Side-chain swaps in a nanobody against ribosomal protein uS8

The target was small ribosomal subunit protein uS8 from the Parcubacteria group. Every structure and binding effect described here was computed, not measured.

Target sequence: MVSDPIADLIIRMQNAAAVGKESLSVPFSTLKMAVLEKLKERGYIKYAQVKGKKVQKTIEIGLLYDKQKKPRITGVARVSKPSRRMYVKSTELYPVKYGKGSLILSTPKGILSDDEARRSKTGGEALFKIW

Starting nanobody: QVQLQESGGGLVQAGGSLRLSCAASGSTFRIYFMGWYRQAPGKQRELVAHSFLGGSTFYADSVKGRFTISRDNAKNTVYLQMNSLKPEDTAVYYCNAENFPNVYVPYQYWGQGTQVTVSS

Computed backbone of the complex, before any changes:
């Protein structure tokens, strides 16, 4: 078990994308699946699919590339950490990478992107940035 | 305080069908995971099926093709359509849900269970 499973997830996706992998597998958790479903919805990954049995479940994550084989995910940055949690109000949300990226938040209304959190007027814990 | 209420259990003959429902109430945080477990007398509780908020599902091999999980996110309600029931499906069926008030300490909630009995 890793001490920061969100950081582990986003770094593994960035590394896999940087070397051109079609997919990667990570150990299953409901939190990871919630984050990945949002990333699929926002167009950062192709799919996230639970595989395996019982305690050996994994999530297979399909990565996205354009026709020049450039990965959709070009960078990630952890914001909130277990040692220092970071919370933001919806009025404090600024565009990531001039609007080309997203801030992913945990809110009472769910895992949301920054534009969703702004529209819903909901603040929360700023998990990570992705672009 | 999140509470889960199951319904739809009962007695049915082999080959029959039942539809279980589980409604979640009292959550101030969005519920991501909703699923069904079952426990037969003298056995460990086992996963039957689960559904995520975004529509992804998973089934135990023993029920795949016979059971269908579905979910109404607006009502925080999950359903289990159980077809082609067998005597070995006899168990107490428990609804399970998770939310993330603290992303590093997920909260799990359990219903009280509903009995499903499949006679031969």
């Amino acid at each position: 078990m890793v001490s920061d499973p969100i950081a582990d997830l986003i770094i593994r996706m960035q590394n896999a994308a940087a070397v051109g992998k079609e997919s990667l597998s990570v150990p299953f958790s409901t939190l990871k699946m919630a984050v990945l479903e949002k990333l699929k919805e926002r167009g950062y990954i192709k799919y996230a699919q639970v595989k395996g049995k019982k305690v050996q479940k994994t999530i297979e994550i399909g990565l996205l590339y354009d026709k020049q084989k450039k990965p959709r995910i070009t960078g990630v940055a952890r914001v909130s950490k277990p040692s220092r949690r970071m919370y933001v109000k919806s009025t404090e949300l600024y565009p990531v990478k001039y609007g080309k990226g997203s801030l992913i938040l945990s809110t009472p209304k769910g895992i949301l992107s920054d534009d969703e959190a702004r529209r819903s007027k909901t603040g929360g814990e700023a998990l990570f940035k992705i672009w | 305080q999140v509470q889960l209420q199951e319904s739809g259990g009962g007695l049915v003959q082999a080959g029959g069908s039942l539809r279980l429902s589980c409604a979640a109430s009292g959550s101030t945080f969005r519920i991501y995971f909703m699923g069904w477990y079952r426990q037969a007398p003298g056995k460990q509780r086992e996963l039957v099926a689960h559904s995520f908020l975004g529509g992804s599902t998973f089934y135990a091999d023993s029920v795949k093709g016979r059971f269908t999980i579905s979910r109404d996110n607006a009502k925080n309600t999950v359903y289990l359509q159980m077809n082609s029931l067998k005597p070995e499906d006899t168990a107490v069926y428990y609804c399970n849900a998770e939310n993330f008030p603290n992303v590093y300490v997920p909260y799990q909630y359990w219903g009280q269970g509903t009995q499903v009995t499949v006679s031969s």

Numbering runs sequentially along each chain, without antibody conventions, and residues belong to the binder unless marked as the target's.

The starting design gathered its loops around the target helix spanning T30 to E37. CDR1 lay against the target's P108 to I111. CDR2 hydrogen-bonded to target E37 and rested aromatic rings on the helix and near target V50. CDR3 covered target T30 and L31 and reached toward target R85. Each variant was compared with the parent, meaning the best design up to that point.

Variant 1. F52Y+L53H+V103Y was predicted to bind far more weakly. In the parent, F52 lay against target F28, T30 and M33, and V103 against target L31, while L53 grazed target E37. Polar groups or extra bulk may have suited these largely greasy contacts poorly, but no reliable pose emerged to show it.

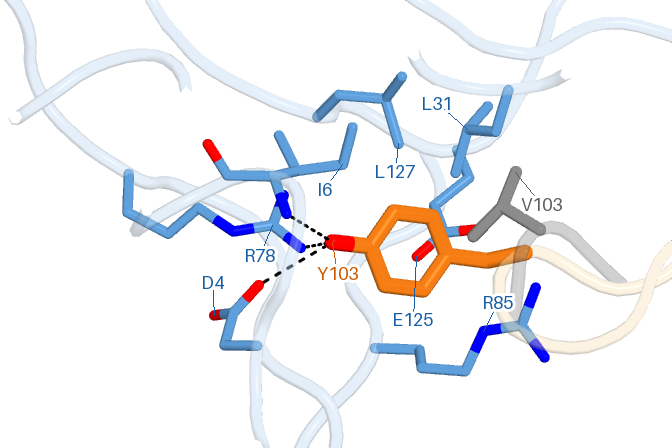
V103Y near target I6, L31 and L127, with the old side chain gray, the new one orange and target residues blue. In every panel, a dashed line is a polar contact in that particular model; a bond that most other predictions lack is treated as absent in the text.

Variant 2. Y32K+F58Y was expected to reduce affinity sharply. Y32 in CDR1 had covered target A34, G110 and I111 and hydrogen-bonded to the I111 backbone, a combination lysine would struggle to reproduce. F58 in CDR2, beside target V50, G52 and K57, gained only a hydroxyl. The variant could not be placed with confidence.

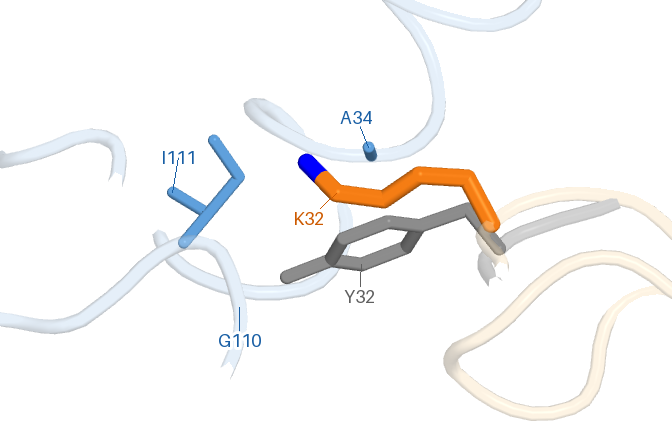
Y32K, overlaid on the parent's pose, near target A34, G110 and I111.

Variant 3. G54E+N102I was much less likely to bind, by the model. The G54 backbone had hydrogen-bonded to target E37, so glutamate risked crowding and charge repulsion. Isoleucine could not replace the hydrogen bond from N102 to target R85. Without a dependable pose, both explanations remained inferences.

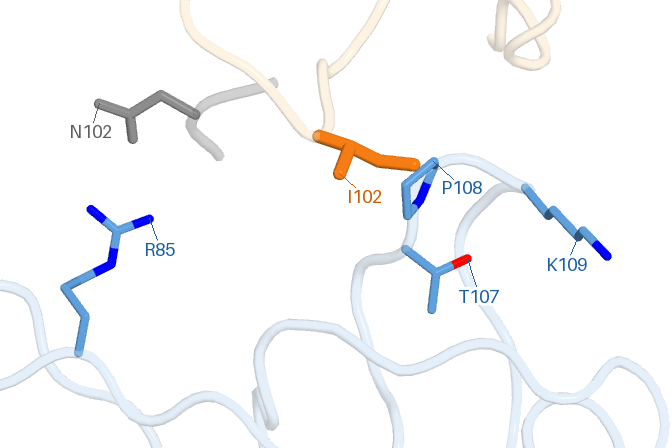
N102I, overlaid on the parent's pose, near target R85 and P108.

Variant 4. G54N+Y104R was predicted to be severely damaging, and its placement was uncertain. Even a neutral side chain might disturb the CDR2 backbone at G54. In CDR3, Y104 had hydrogen-bonded to target R78 and leaned on target P82 and R85, where another positive charge may have been unwelcome.

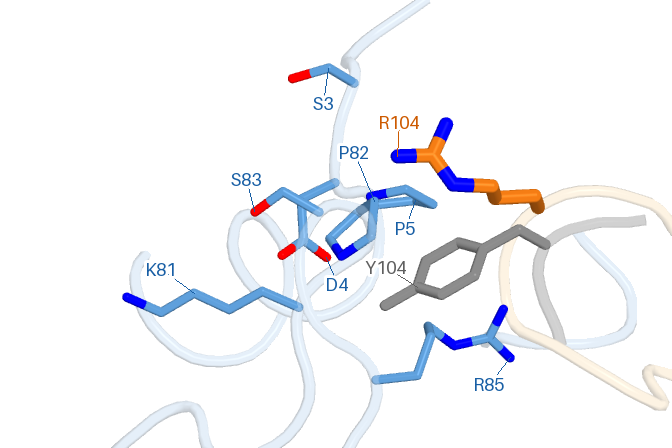
Y104R, overlaid on the parent's pose, near target K81, P82 and R85.

Variant 5. R30P+S56T+F100L was predicted to bind more tightly and became the parent. T56 kept serine's hydrogen bonds to target E37 and added contact with target M33, plausibly through its extra methyl. P30 still lay against target K109 and G110, although proline, lacking an amide hydrogen, gave up the backbone bond to target P108. L100 covered target T30 and L31 as phenylalanine had. Elsewhere, H50 gained packing with target V50 and F58 with target K51, while Y32 lost it with target I111 and F33 with target T30. No single swap could be credited.

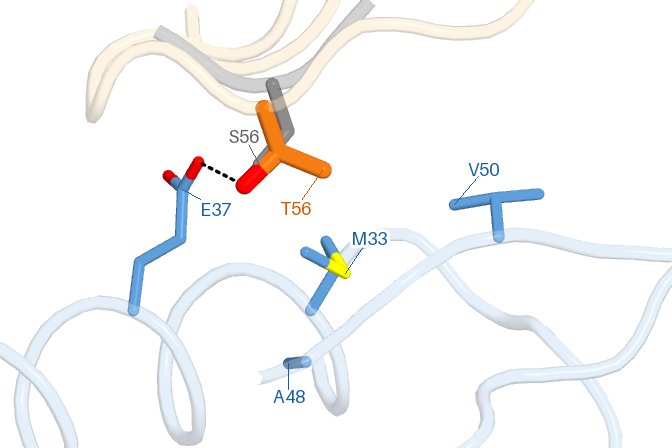
S56T near target M33, E37 and V50.

Variant 6. E98K+P106E was expected to enhance affinity, and both CDR3 swaps were carried forward. K98 lost glutamate's hydrogen bond to target T30 and only brushed that residue, as did E106, where proline had made no steady contact. Meanwhile V103 gained the hydrophobic target residues I6 and L127, and Y104 switched its hydrogen bond from target R78 to E125. The benefit may therefore have come indirectly, from a resettled loop.

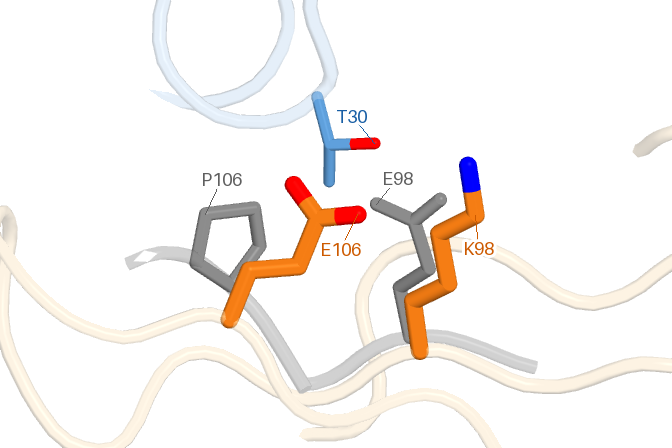
E98K and P106E near target T30.

Variant 7. Y32L+G54I+F58L was predicted to bind much more weakly. Leucine lacked the hydroxyl for Y32's bond to target I111, and offered less flat surface than F58 to target V50, K51, G52 and K57. Isoleucine put a branched side chain near target E37. No trustworthy pose was found.

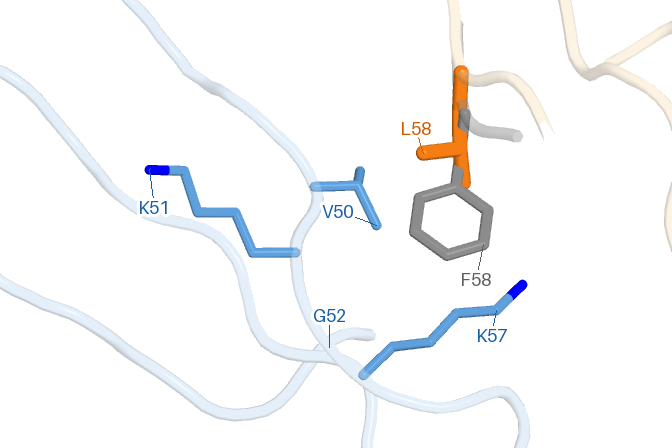
F58L near target V50, K51, G52 and K57.

Variant 8. F52L+E106L was far less likely to bind, by the model, and had no convincing pose. E106 had scarcely met target T30, whereas F52 spanned target F28, T30, M33 and E37. Losing that ring was the more obvious suspect, though an effect on CDR3's shape could not be excluded.

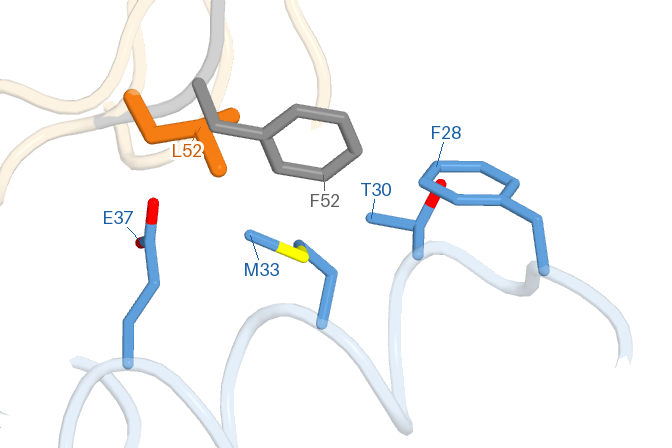
F52L near target F28, T30, M33 and E37.

Variant 9. Y32W+G54P+F58R was expected to reduce affinity greatly. Proline could not donate a backbone hydrogen bond to target E37, tryptophan lacked the hydroxyl directed at target I111, and arginine brought positive charge toward target K51 and K57. The model settled on no clear arrangement that could separate these effects.

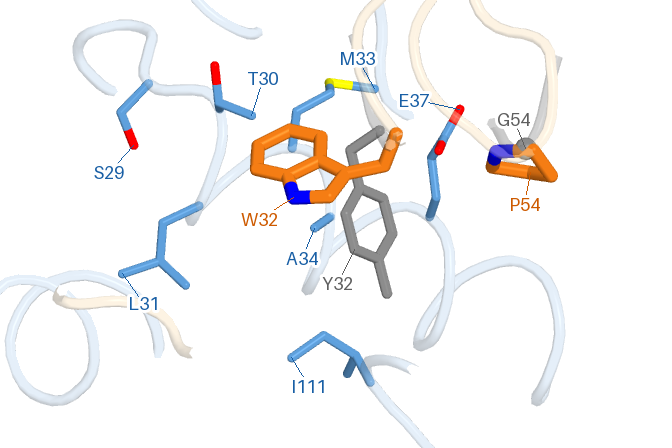
Y32W and G54P, overlaid on the parent's pose, near target A34, E37 and I111.

Variant 10. F52L+G54D+Y104N was predicted to be highly damaging. Besides removing the F52 ring, it put an acid beside target E37. Asparagine was probably too short to match Y104, which rested on target R85 and hydrogen-bonded to target E125. The pose was again unresolved.

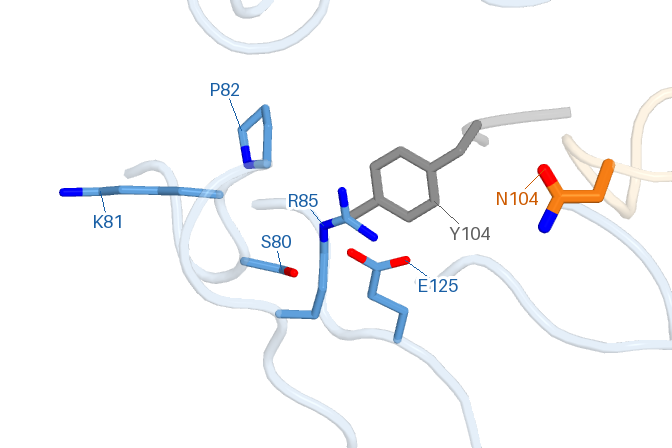
Y104N, overlaid on the parent's pose, near target R85 and E125.

Variant 11. With F58L+V103Y, the nanobody was predicted to bind far more weakly. V103 had nestled among target I6, L31 and L127, where tyrosine might not fit, and leucine shrank the surface facing target V50 to K57. With no firm placement, either swap could have been responsible.

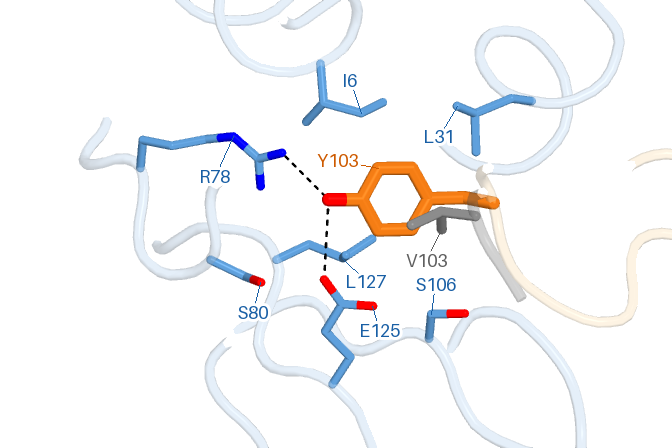
V103Y near target I6, L31 and L127.

Variant 12. F52W+G54A was expected to reduce affinity steeply. Yet W52 touched the same target residues as phenylalanine, and A54 kept the backbone bond to target E37 while also pressing against it. H50 lost its hydrogen bond to target K57, and Y104 its packing on target E125. Added bulk may have shifted the binder, but the contacts explained so large a drop poorly.

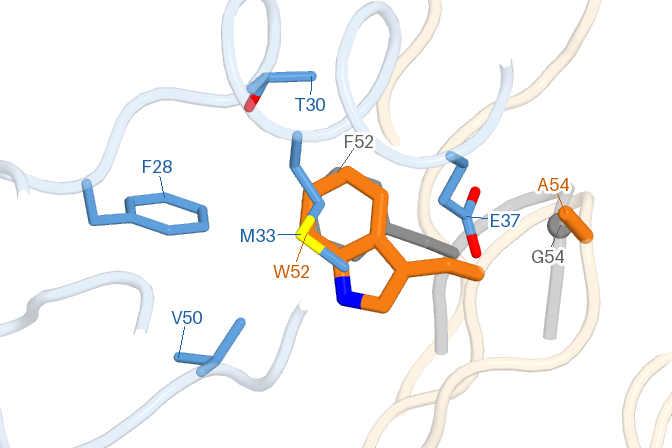
F52W and G54A near target F28, M33 and E37.

Variant 13. P30Y+N102M was much less likely to bind, by the model. P30 had fitted against target K109 and G110, while N102 by now only skimmed target S106. A large ring replacing rigid proline might have reshaped CDR1, but no credible pose was available to check.

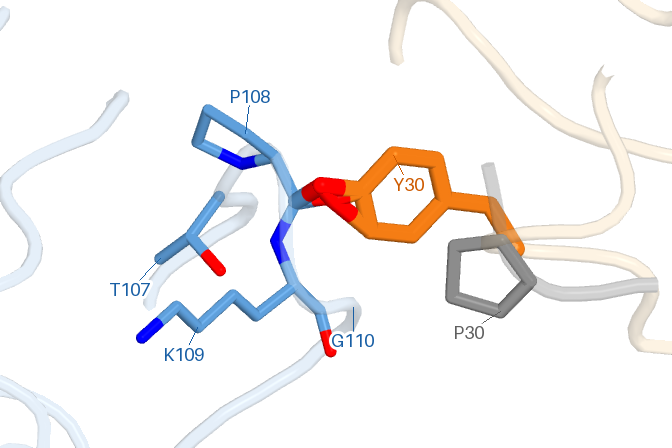
P30Y near target P108, K109 and G110.

Variant 14. Y32S+G55R+L100M was predicted to be very damaging. S32 lost tyrosine's hold on target A34 and I111, merely grazing target T30. R55 lost the backbone bond that G55 had made to target E37, so a complementary charge evidently did not ensure a salt bridge. M100 kept target T30 and added L31. Nearby, F52 traded target T30 for V50, which H50 no longer touched, suggesting that CDR2 had slipped.

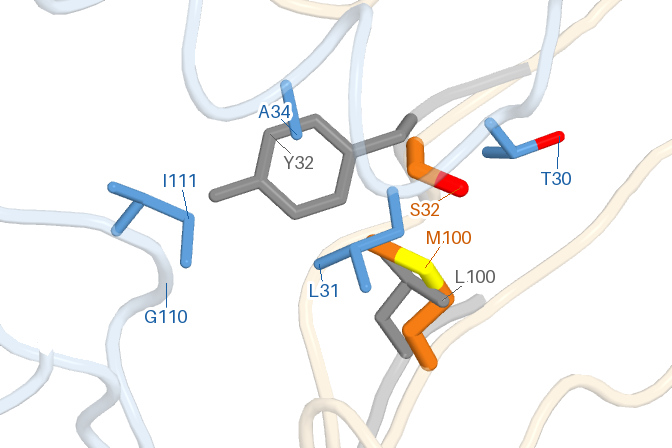
L100M and Y32S near target T30, L31, A34 and I111.

Variant 15. H50M+V103G+Y104N was predicted to bind more weakly. M50 kept target V50 and reached F28 but lost histidine's hydrogen bond to target K57. G103 exchanged packing on target I6, L31 and L127 for a backbone bond to target S106, and N104 only skirted target L31, R85 and E125. New contacts from L100 to target L31 and E106 to target T30 apparently did not compensate.

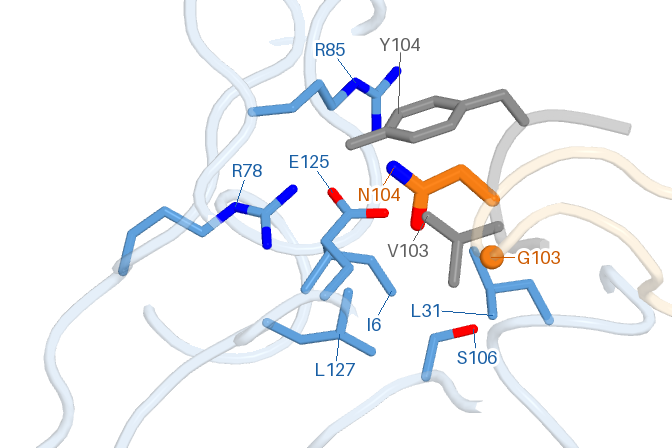
Y104N and V103G near target L31, R85, S106 and E125.

Variant 16. F52V+L53V was expected to reduce affinity markedly and gave no reliable pose. L53 had made only a glancing contact with target E37, so the likelier cause was valine's inability to fill the space F52 occupied between target F28 and the helix.

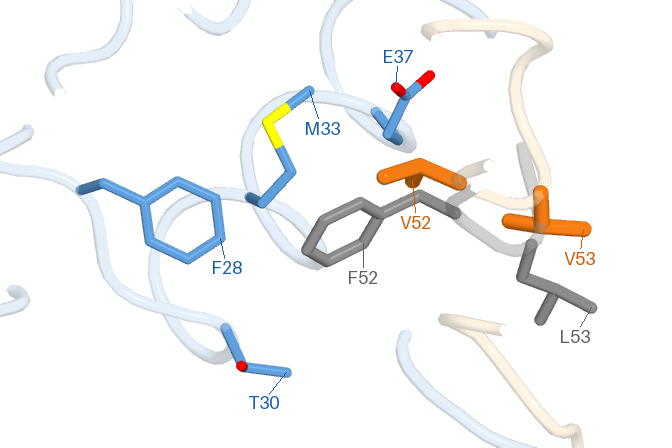
F52V and L53V near target F28, T30, M33 and E37.

The best design was variant 6, carrying R30P+S56T+E98K+F100L+P106E. It was predicted to bind far more tightly than the start, with moderate confidence in the modelled interface.

Final nanobody: QVQLQESGGGLVQAGGSLRLSCAASGSTFPIYFMGWYRQAPGKQRELVAHSFLGGTTFYADSVKGRFTISRDNAKNTVYLQMNSLKPEDTAVYYCNAKNLPNVYVEYQYWGQGTQVTVSS

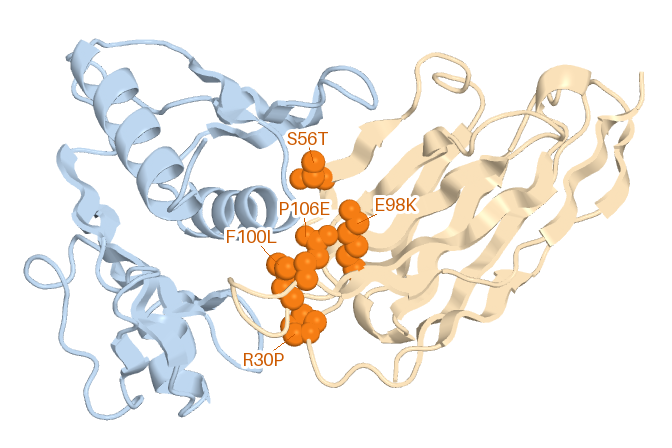
The final complex, with the target pale blue, the binder pale orange and side chains that differ from the start as orange spheres.

The predictions favored a closely fitted CDR2: phenylalanine at 52 against target F28 and M33, glycines at 54 and 55 presenting backbone to target E37, and threonine at 56 meeting both E37 and M33. Beside them, H50 bonded to target K57 and F58 covered target V50. In CDR1, they favored F29 and P30 along the target's P108 to G110 loop, with tyrosine at 32 reaching the target I111 backbone. In CDR3, they favored leucine at 100 on target T30, a compact hydrophobe at 103 among target I6, L31 and L127, and tyrosine at 104 reaching target E125, with K98 and E106 perhaps helping indirectly.

The predictions argued against side chains at 54 or 55, replacing the rings at 32, 52, 58 or 104, even with other aromatics where tried, and making 103 much larger or smaller. Because swaps always came in combination, these preferences were inferred from patterns, and were best supported at positions tested repeatedly.